# Side-chain replacements in a minibinder against an RNA 2',3'-cyclic phosphodiesterase

The target sequence, from the Dyadobacter enzyme RNA 2',3'-cyclic phosphodiesterase: MRRNRLFIGVAVGLDTAEQIQQHLPDLAFLRRQAPGNYHITLLFLGTVNELAVVVDRFESISFDSFTISIDSIQGFYQNDKLQGVYLNVADDLEALTDLNNQVKALFAEYSSQQYPTFVPHITLCRNLKGAEIKQAEAIIGHKFSEAIRFEALKIVLYDSFNLGFASQYTHVASVGANP

The starting 68-residue binder: MSNFEKFLARLLPEYADEITEEEREILESMYAEVIDHNYLGGPDPEAVAKEMREYIEDVLEERKEAEQ

The predicted pose of the binder on its target:
């Protein structure tokens, strides 16, 4: 039986995810991730052996809602090779950074980030091949005419199952923002 | 040569000849996911290697169980 591979993220609501997809260039690989799976990773926990302990601790998190703005399509690279395409989170970083710090403190034994520039982002796709790489490079840096704004209303504890071409995410637990 | 193959050769060379092509494809996708979730590759490569070692060992253990 495989071990759980967990991360904590801010969920993007389905209506917002559909709005985002309407603003993306007409390239199929940008829509590879299902709209229900869009998120901003707060903390990668990795391999977990004590799921119930993690869930209990996760459910103790409390936060107020805040606005998230996304403004552009960007790429992340390793060794000068494109690894993935993401939506850049702009402005409003104080509340998101505070939530990241709260989560990192709560799960310190799982954090691999000793110093970390927190780079909030919404991944659209990874594992680009062939012509997709050149097509992606042609649109990286694209700025939306107006930033797409939405409310951070829910954080989710995700379990990730990787299929080689896409990740499947199960929502193990969730916490809504304070009323 | 893929970024995962360079990573494997440099940081986890003991596994370079241990994984099959089919397993490599899955592990390469897992590597990209680890980079993504670690704030776009911000952490030390050794921290990434620590997590990827766990995944490789799980893949090898599953193969071993399947070959019994």

The binder's third helix lies against target strands bearing aromatic residues (Phe7, Phe44, Phe76), polar ones (Thr41, Thr123) and arginines (Arg5, Arg126). Its fourth helix runs past target Arg3.

All structures and binding effects here are computed, not measured. Each variant is built on and compared with the best design so far, called the template.

## p.Glu33Gln

Binder Glu33 rests against target Arg126 and hydrogen-bonds to Ser160 and Ser167. With p.Glu33Gln in place, the binder is predicted to underperform the template by a wide margin. Gln33 still meets Arg126 but trades the serines for target Tyr169. Losing a negative charge beside arginine probably contributes.

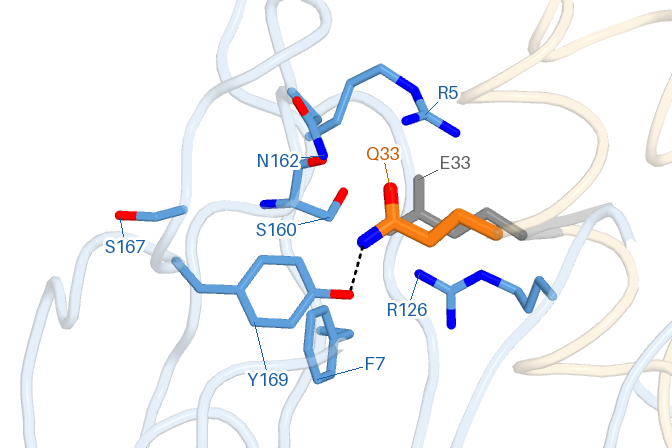
The p.Glu33Gln replacement near target Arg126, Ser160 and Ser167, with the old side chain gray, the new orange and target residues blue. In every panel, a dashed line is a polar contact in that particular model; the text goes by what most predictions agree on, which may be fewer bonds.

## p.Ser29Asn

Binder Ser29 hydrogen-bonds to target Asn127, Asn162 and the Gly164 backbone. The p.Ser29Asn variant's affinity probably stays level with the template's. Asn29 keeps the bonds to Asn127 and Gly164, suggesting that either polar side chain serves. Serine stays.

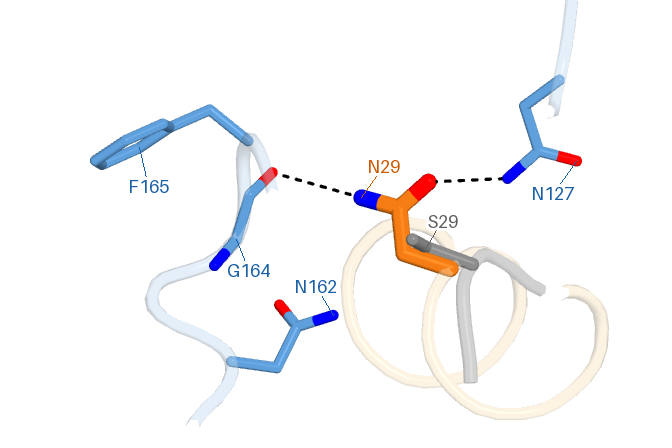
The p.Ser29Asn replacement near target Asn127, Asn162 and Gly164.

## p.Glu28Asp, p.Leu40Phe, p.Gly42Asp and p.Val48Ala

Binder Leu40 nestles against target Phe76, Tyr86, Val119 and His121. The binder's Glu28 only grazes target Asn127, while its Gly42 and Val48 make no lasting contact. For this variant, we'd expect stronger binding than the template's, and all four replacements carry forward.

Phe40 meets the same partners as leucine, and the other three remain peripheral. Binder Asn38 gains target Phe44, while binder Tyr39 loses hydrogen bonds. A larger ring may fill the aromatic patch better, but no replacement is tested alone.

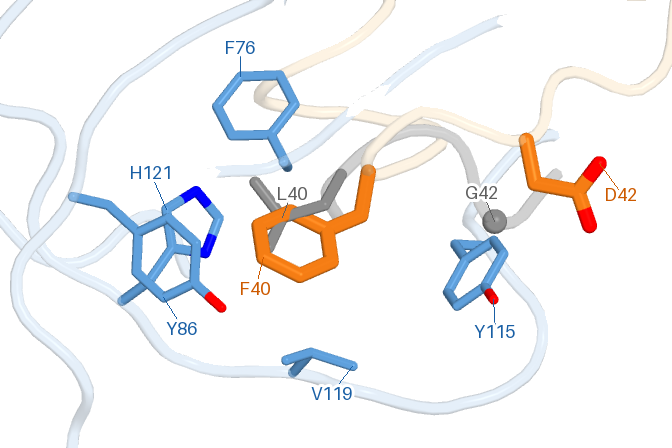
The p.Leu40Phe and p.Gly42Asp replacements with target Phe76, Tyr86, Val119 and His121.

## p.Glu54Asp

Binder Glu54 brushes target Arg3 and Thr47. Relative to the template, p.Glu54Asp weakens the predicted association and is dropped. Asp54 gains a salt bridge to Arg3, although binder Glu62 leaves target Arg2. The contacts offer no clear explanation.

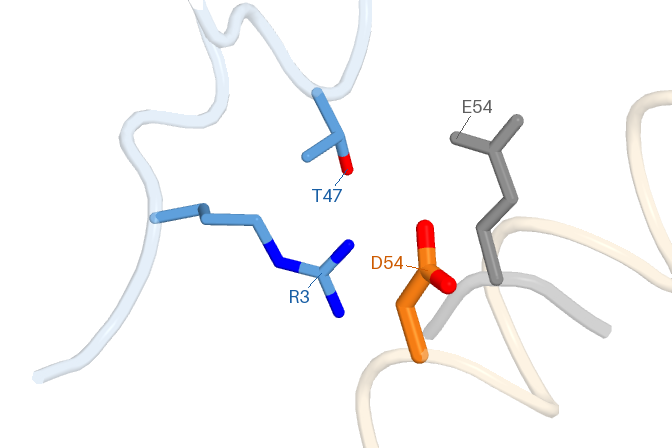
The p.Glu54Asp replacement beside target Arg3 and Thr47.

## p.Ile35Val

Binder Ile35 leans on target Phe76. With p.Ile35Val, the modelled binder underperforms the template. Val35 touches both Phe76 and target Gln78, but binder Met1 and Asn3 lose their hydrogen bonds to target Lys81 and Gln78, respectively. The shorter side chain may support this edge less well.

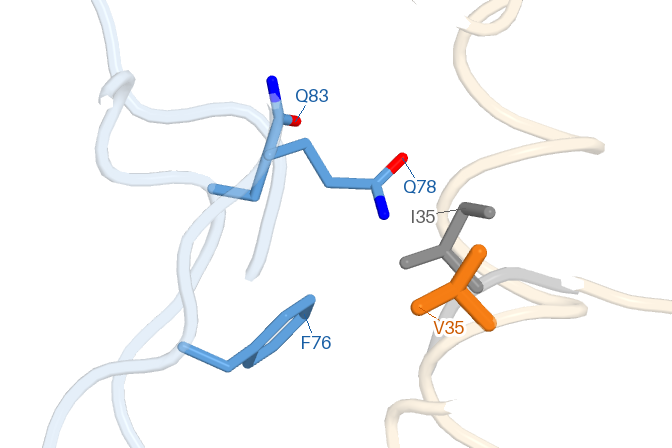
The p.Ile35Val replacement near target Phe76 and Gln78.

## p.Tyr31Asp, p.Asp36His, p.Asn38Glu and p.Phe40Glu

Binder Asp36 forms a salt bridge with target Arg126 and hydrogen-bonds to His121 and Thr123. The binder's Tyr31 bonds to target Gln78, its Asn38 touches Phe44, and its Phe40 occupies the aromatic patch. This variant's affinity probably sinks far below the template's.

No reliable binding arrangement emerges, so the new contacts are unknown. Removing the acid beside Arg126 and putting a charge in a hydrophobic patch are both plausible causes.

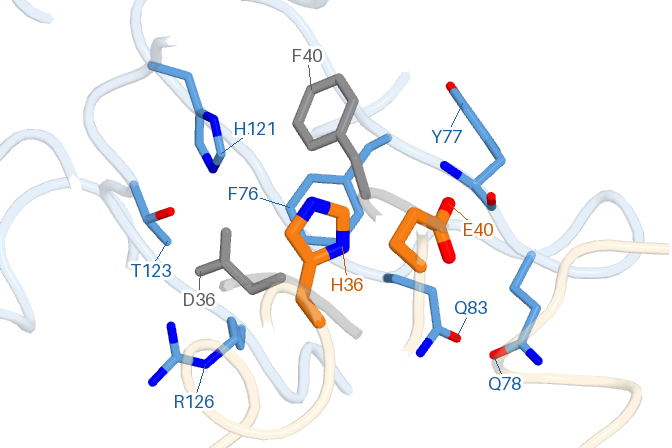
The p.Asp36His and p.Phe40Glu replacements, overlaid on the earlier design's pose, near target Phe76, His121 and Arg126.

## p.Tyr31Trp, p.Glu33Asp, p.Tyr39Phe and p.Gly41Ala

Binder Tyr31 bonds to target Gln78, and binder Glu33 now forms a salt bridge with target Arg5. The binder's Tyr39 and Gly41 merely skim the target. We'd expect much weaker binding than the template's.

Trp31 loses the Gln78 bond, and binder Met1 and Asn3 lose bonds too. Yet Asp33 pairs with target Arg5 and Arg126, Phe39 settles against target Thr41 and Pro116 through Val119, and Ala41 stays marginal. The loss at Gln78 may matter, but the contacts poorly explain so large a drop.

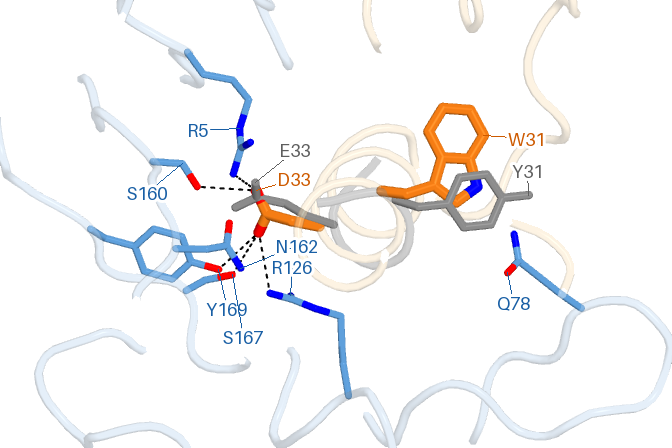
The p.Glu33Asp and p.Tyr31Trp replacements with target Arg5, Gln78 and Arg126.

## p.Tyr31Leu, p.His37Asn, p.Ala47Leu and p.Glu65Pro

Binder His37 lies against target Phe7 and Phe44 and hydrogen-bonds to Thr41. The binder's Tyr31 bonds to target Gln78, its Glu65 bonds to the target's Met1 backbone, and its Ala47 has no steady partner. Relative to the template, these replacements greatly weaken the predicted association.

Asn37 keeps Thr41 and Phe44 but loses Phe7, while Leu31, Leu47 and Pro65 make no lasting contact. Removing two rings may cost packing, and proline can disrupt a helix, but the effects cannot be separated.

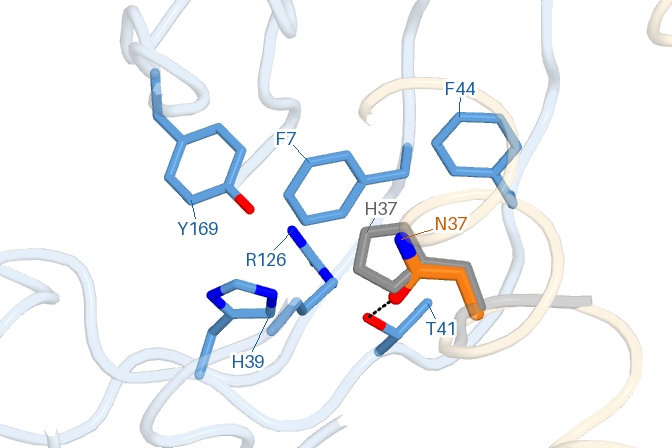
The p.His37Asn replacement among target Phe7, Thr41 and Phe44.

## p.Ala32Arg, p.Ile35Ala, p.Glu54Tyr and p.Tyr55Phe

Binder Ala32, Ile35 and Tyr55 rest on target Arg126, Phe76 and Arg5, respectively, while binder Glu54 brushes target Arg3. With these replacements, the binder is predicted to underperform the template.

The binder shifts position. Arg32 turns to target Gln83 and Asn127, Ala35 keeps Phe76, Tyr54 lies against Arg3, and Phe55 loses Arg5. Added positive charge near Arg126 and reduced bulk at position 35 could each contribute.

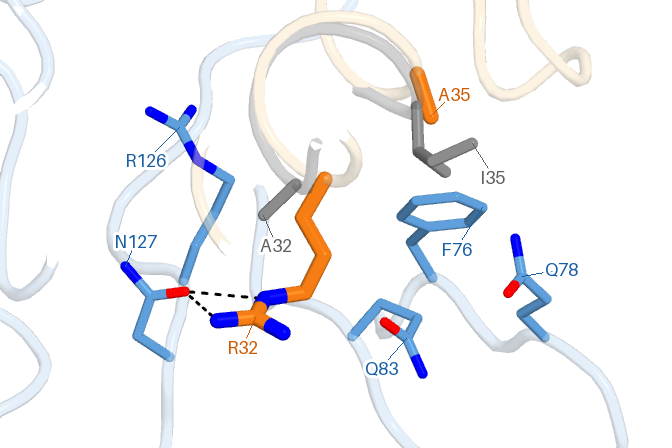
The p.Ala32Arg and p.Ile35Ala replacements near target Phe76, Gln83 and Arg126.

## p.Ser29Glu

Binder Ser29 hydrogen-bonds to target Asn162 in this template. The p.Ser29Glu variant's affinity probably stays level with the template's. Glu29 instead forms a salt bridge with target Arg126 and bonds to Asn127. The exchange may simply balance out, and serine stays.

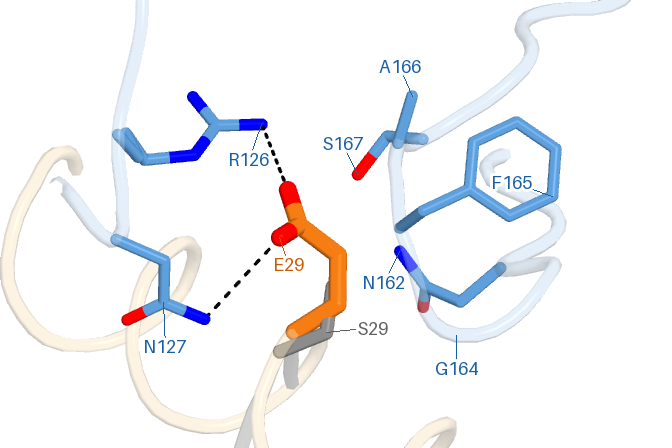
The p.Ser29Glu replacement near target Arg126, Asn127 and Asn162.

## p.Glu33Gln, p.Asp36Glu, p.Pro43Leu and p.Asp58Ala

Binder Glu33, Asp36 and Asp58 form salt bridges with target Arg5, Arg126 and Arg3, respectively, and binder Pro43 touches target Gln78. We'd expect weaker binding than the template's.

The binder moves, with Leu43 meeting target Phe44. Glu36 preserves aspartate's polar bonds, but Gln33 only hydrogen-bonds to Arg5 and Ala58 simply touches Arg3. Lost charge pairing is a likely cause, consistent with p.Glu33Gln alone.

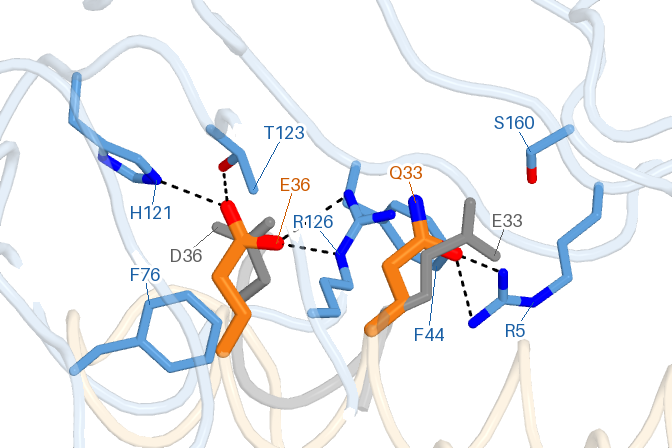
The p.Glu33Gln and p.Asp36Glu replacements with target Arg5, His121, Thr123 and Arg126.

## p.Asp36Ser

Binder Asp36 links target His121, Thr123 and Arg126. Relative to the template, p.Asp36Ser weakens the predicted association. Ser36 still touches target Phe76 and Arg126 but forms none of aspartate's bonds, probably because it is short and uncharged.

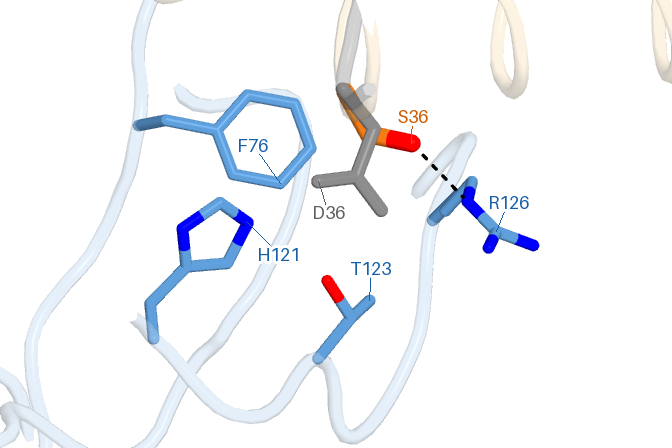
The p.Asp36Ser replacement near target His121, Thr123 and Arg126.

## p.Tyr55Asp

Binder Tyr55 lies against target Arg5. With p.Tyr55Asp in place, the binder is predicted to outperform the template, and the replacement carries forward. Asp55 keeps the contact and adds a salt bridge, while the backbone of binder Met30 also bonds to Arg5. A complementary charge seems to suit this arginine better than a ring.

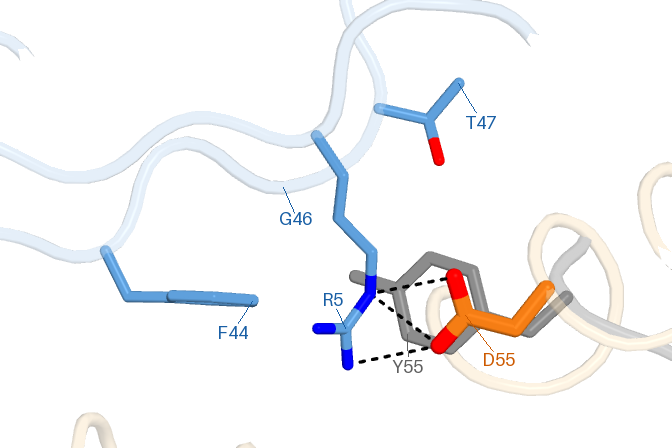
The p.Tyr55Asp replacement near target Arg5 and Phe44.

## p.Glu62Leu

Binder Glu62 touches target Arg2. The p.Glu62Leu variant's affinity probably matches the template's. Leu62 keeps Arg2 and reaches target Phe161 and Leu163, but binder Ile26 loses target Asn162. The extra hydrophobic contact apparently brings no net benefit, so glutamate stays.

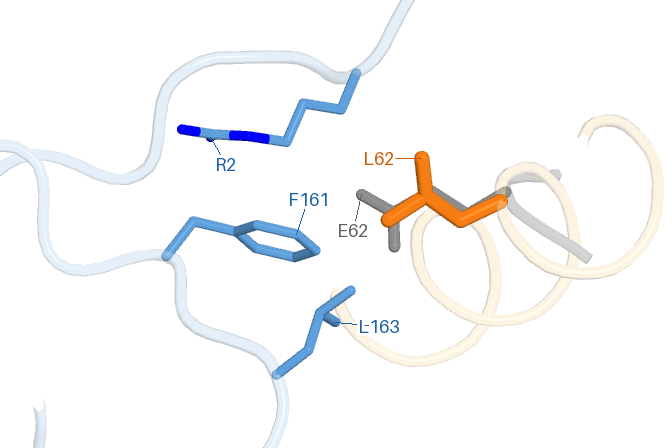
The p.Glu62Leu replacement with target Arg2, Phe161 and Leu163.

## p.Asp28Asn

Binder Asp28 only grazes target Asn127. For p.Asp28Asn, we'd expect binding on par with the template's. Asn28 is equally peripheral, which probably explains why the charge matters little. Aspartate stays.

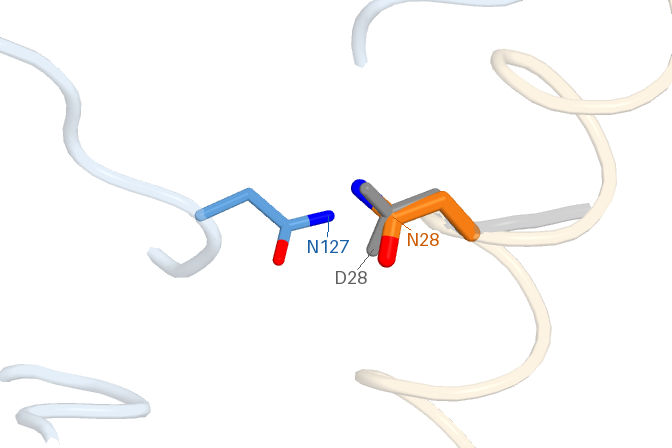
The p.Asp28Asn replacement beside target Asn127.

## What the predictions favor

The best design carries p.Glu28Asp, p.Leu40Phe, p.Gly42Asp, p.Val48Ala and p.Tyr55Asp. Its interface is modelled with confidence, and it is predicted to bind far better than the starting binder.

Its sequence: MSNFEKFLARLLPEYADEITEEEREILDSMYAEVIDHNYFGDPDPEAAAKEMREDIEDVLEERKEAEQ

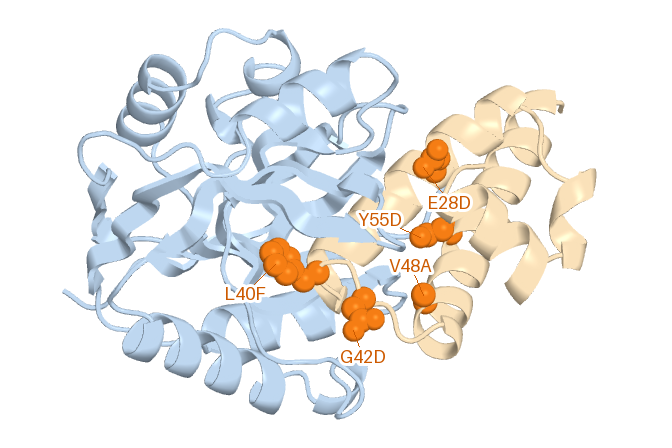
The final complex, with the target pale blue, the binder pale orange and side chains that differ from the start as orange spheres.

The predictions favor acids facing the target's arginines: binder Glu33 and Asp55 at Arg5, and binder Asp36 at Arg126, where it also bonds to His121 and Thr123. Binder Glu54 and Asp58 pair with target Arg3, with glutamate preferred at 54.

They also favor hydrophobic bulk against target Phe76, supplied by binder Ile35 and Phe40. Binder Tyr31 at target Gln78 and binder His37 among target Phe7, Thr41 and Phe44 look worth keeping, although positions 31, 37 and 40 change only in combinations. Binder positions 28, 29 and 62 tolerate the alternatives tried.

The clearest things to avoid are neutralizing binder position 33 or 36 and shortening 35 or 54. An added salt bridge or hydrophobic contact does not by itself ensure stronger predicted binding.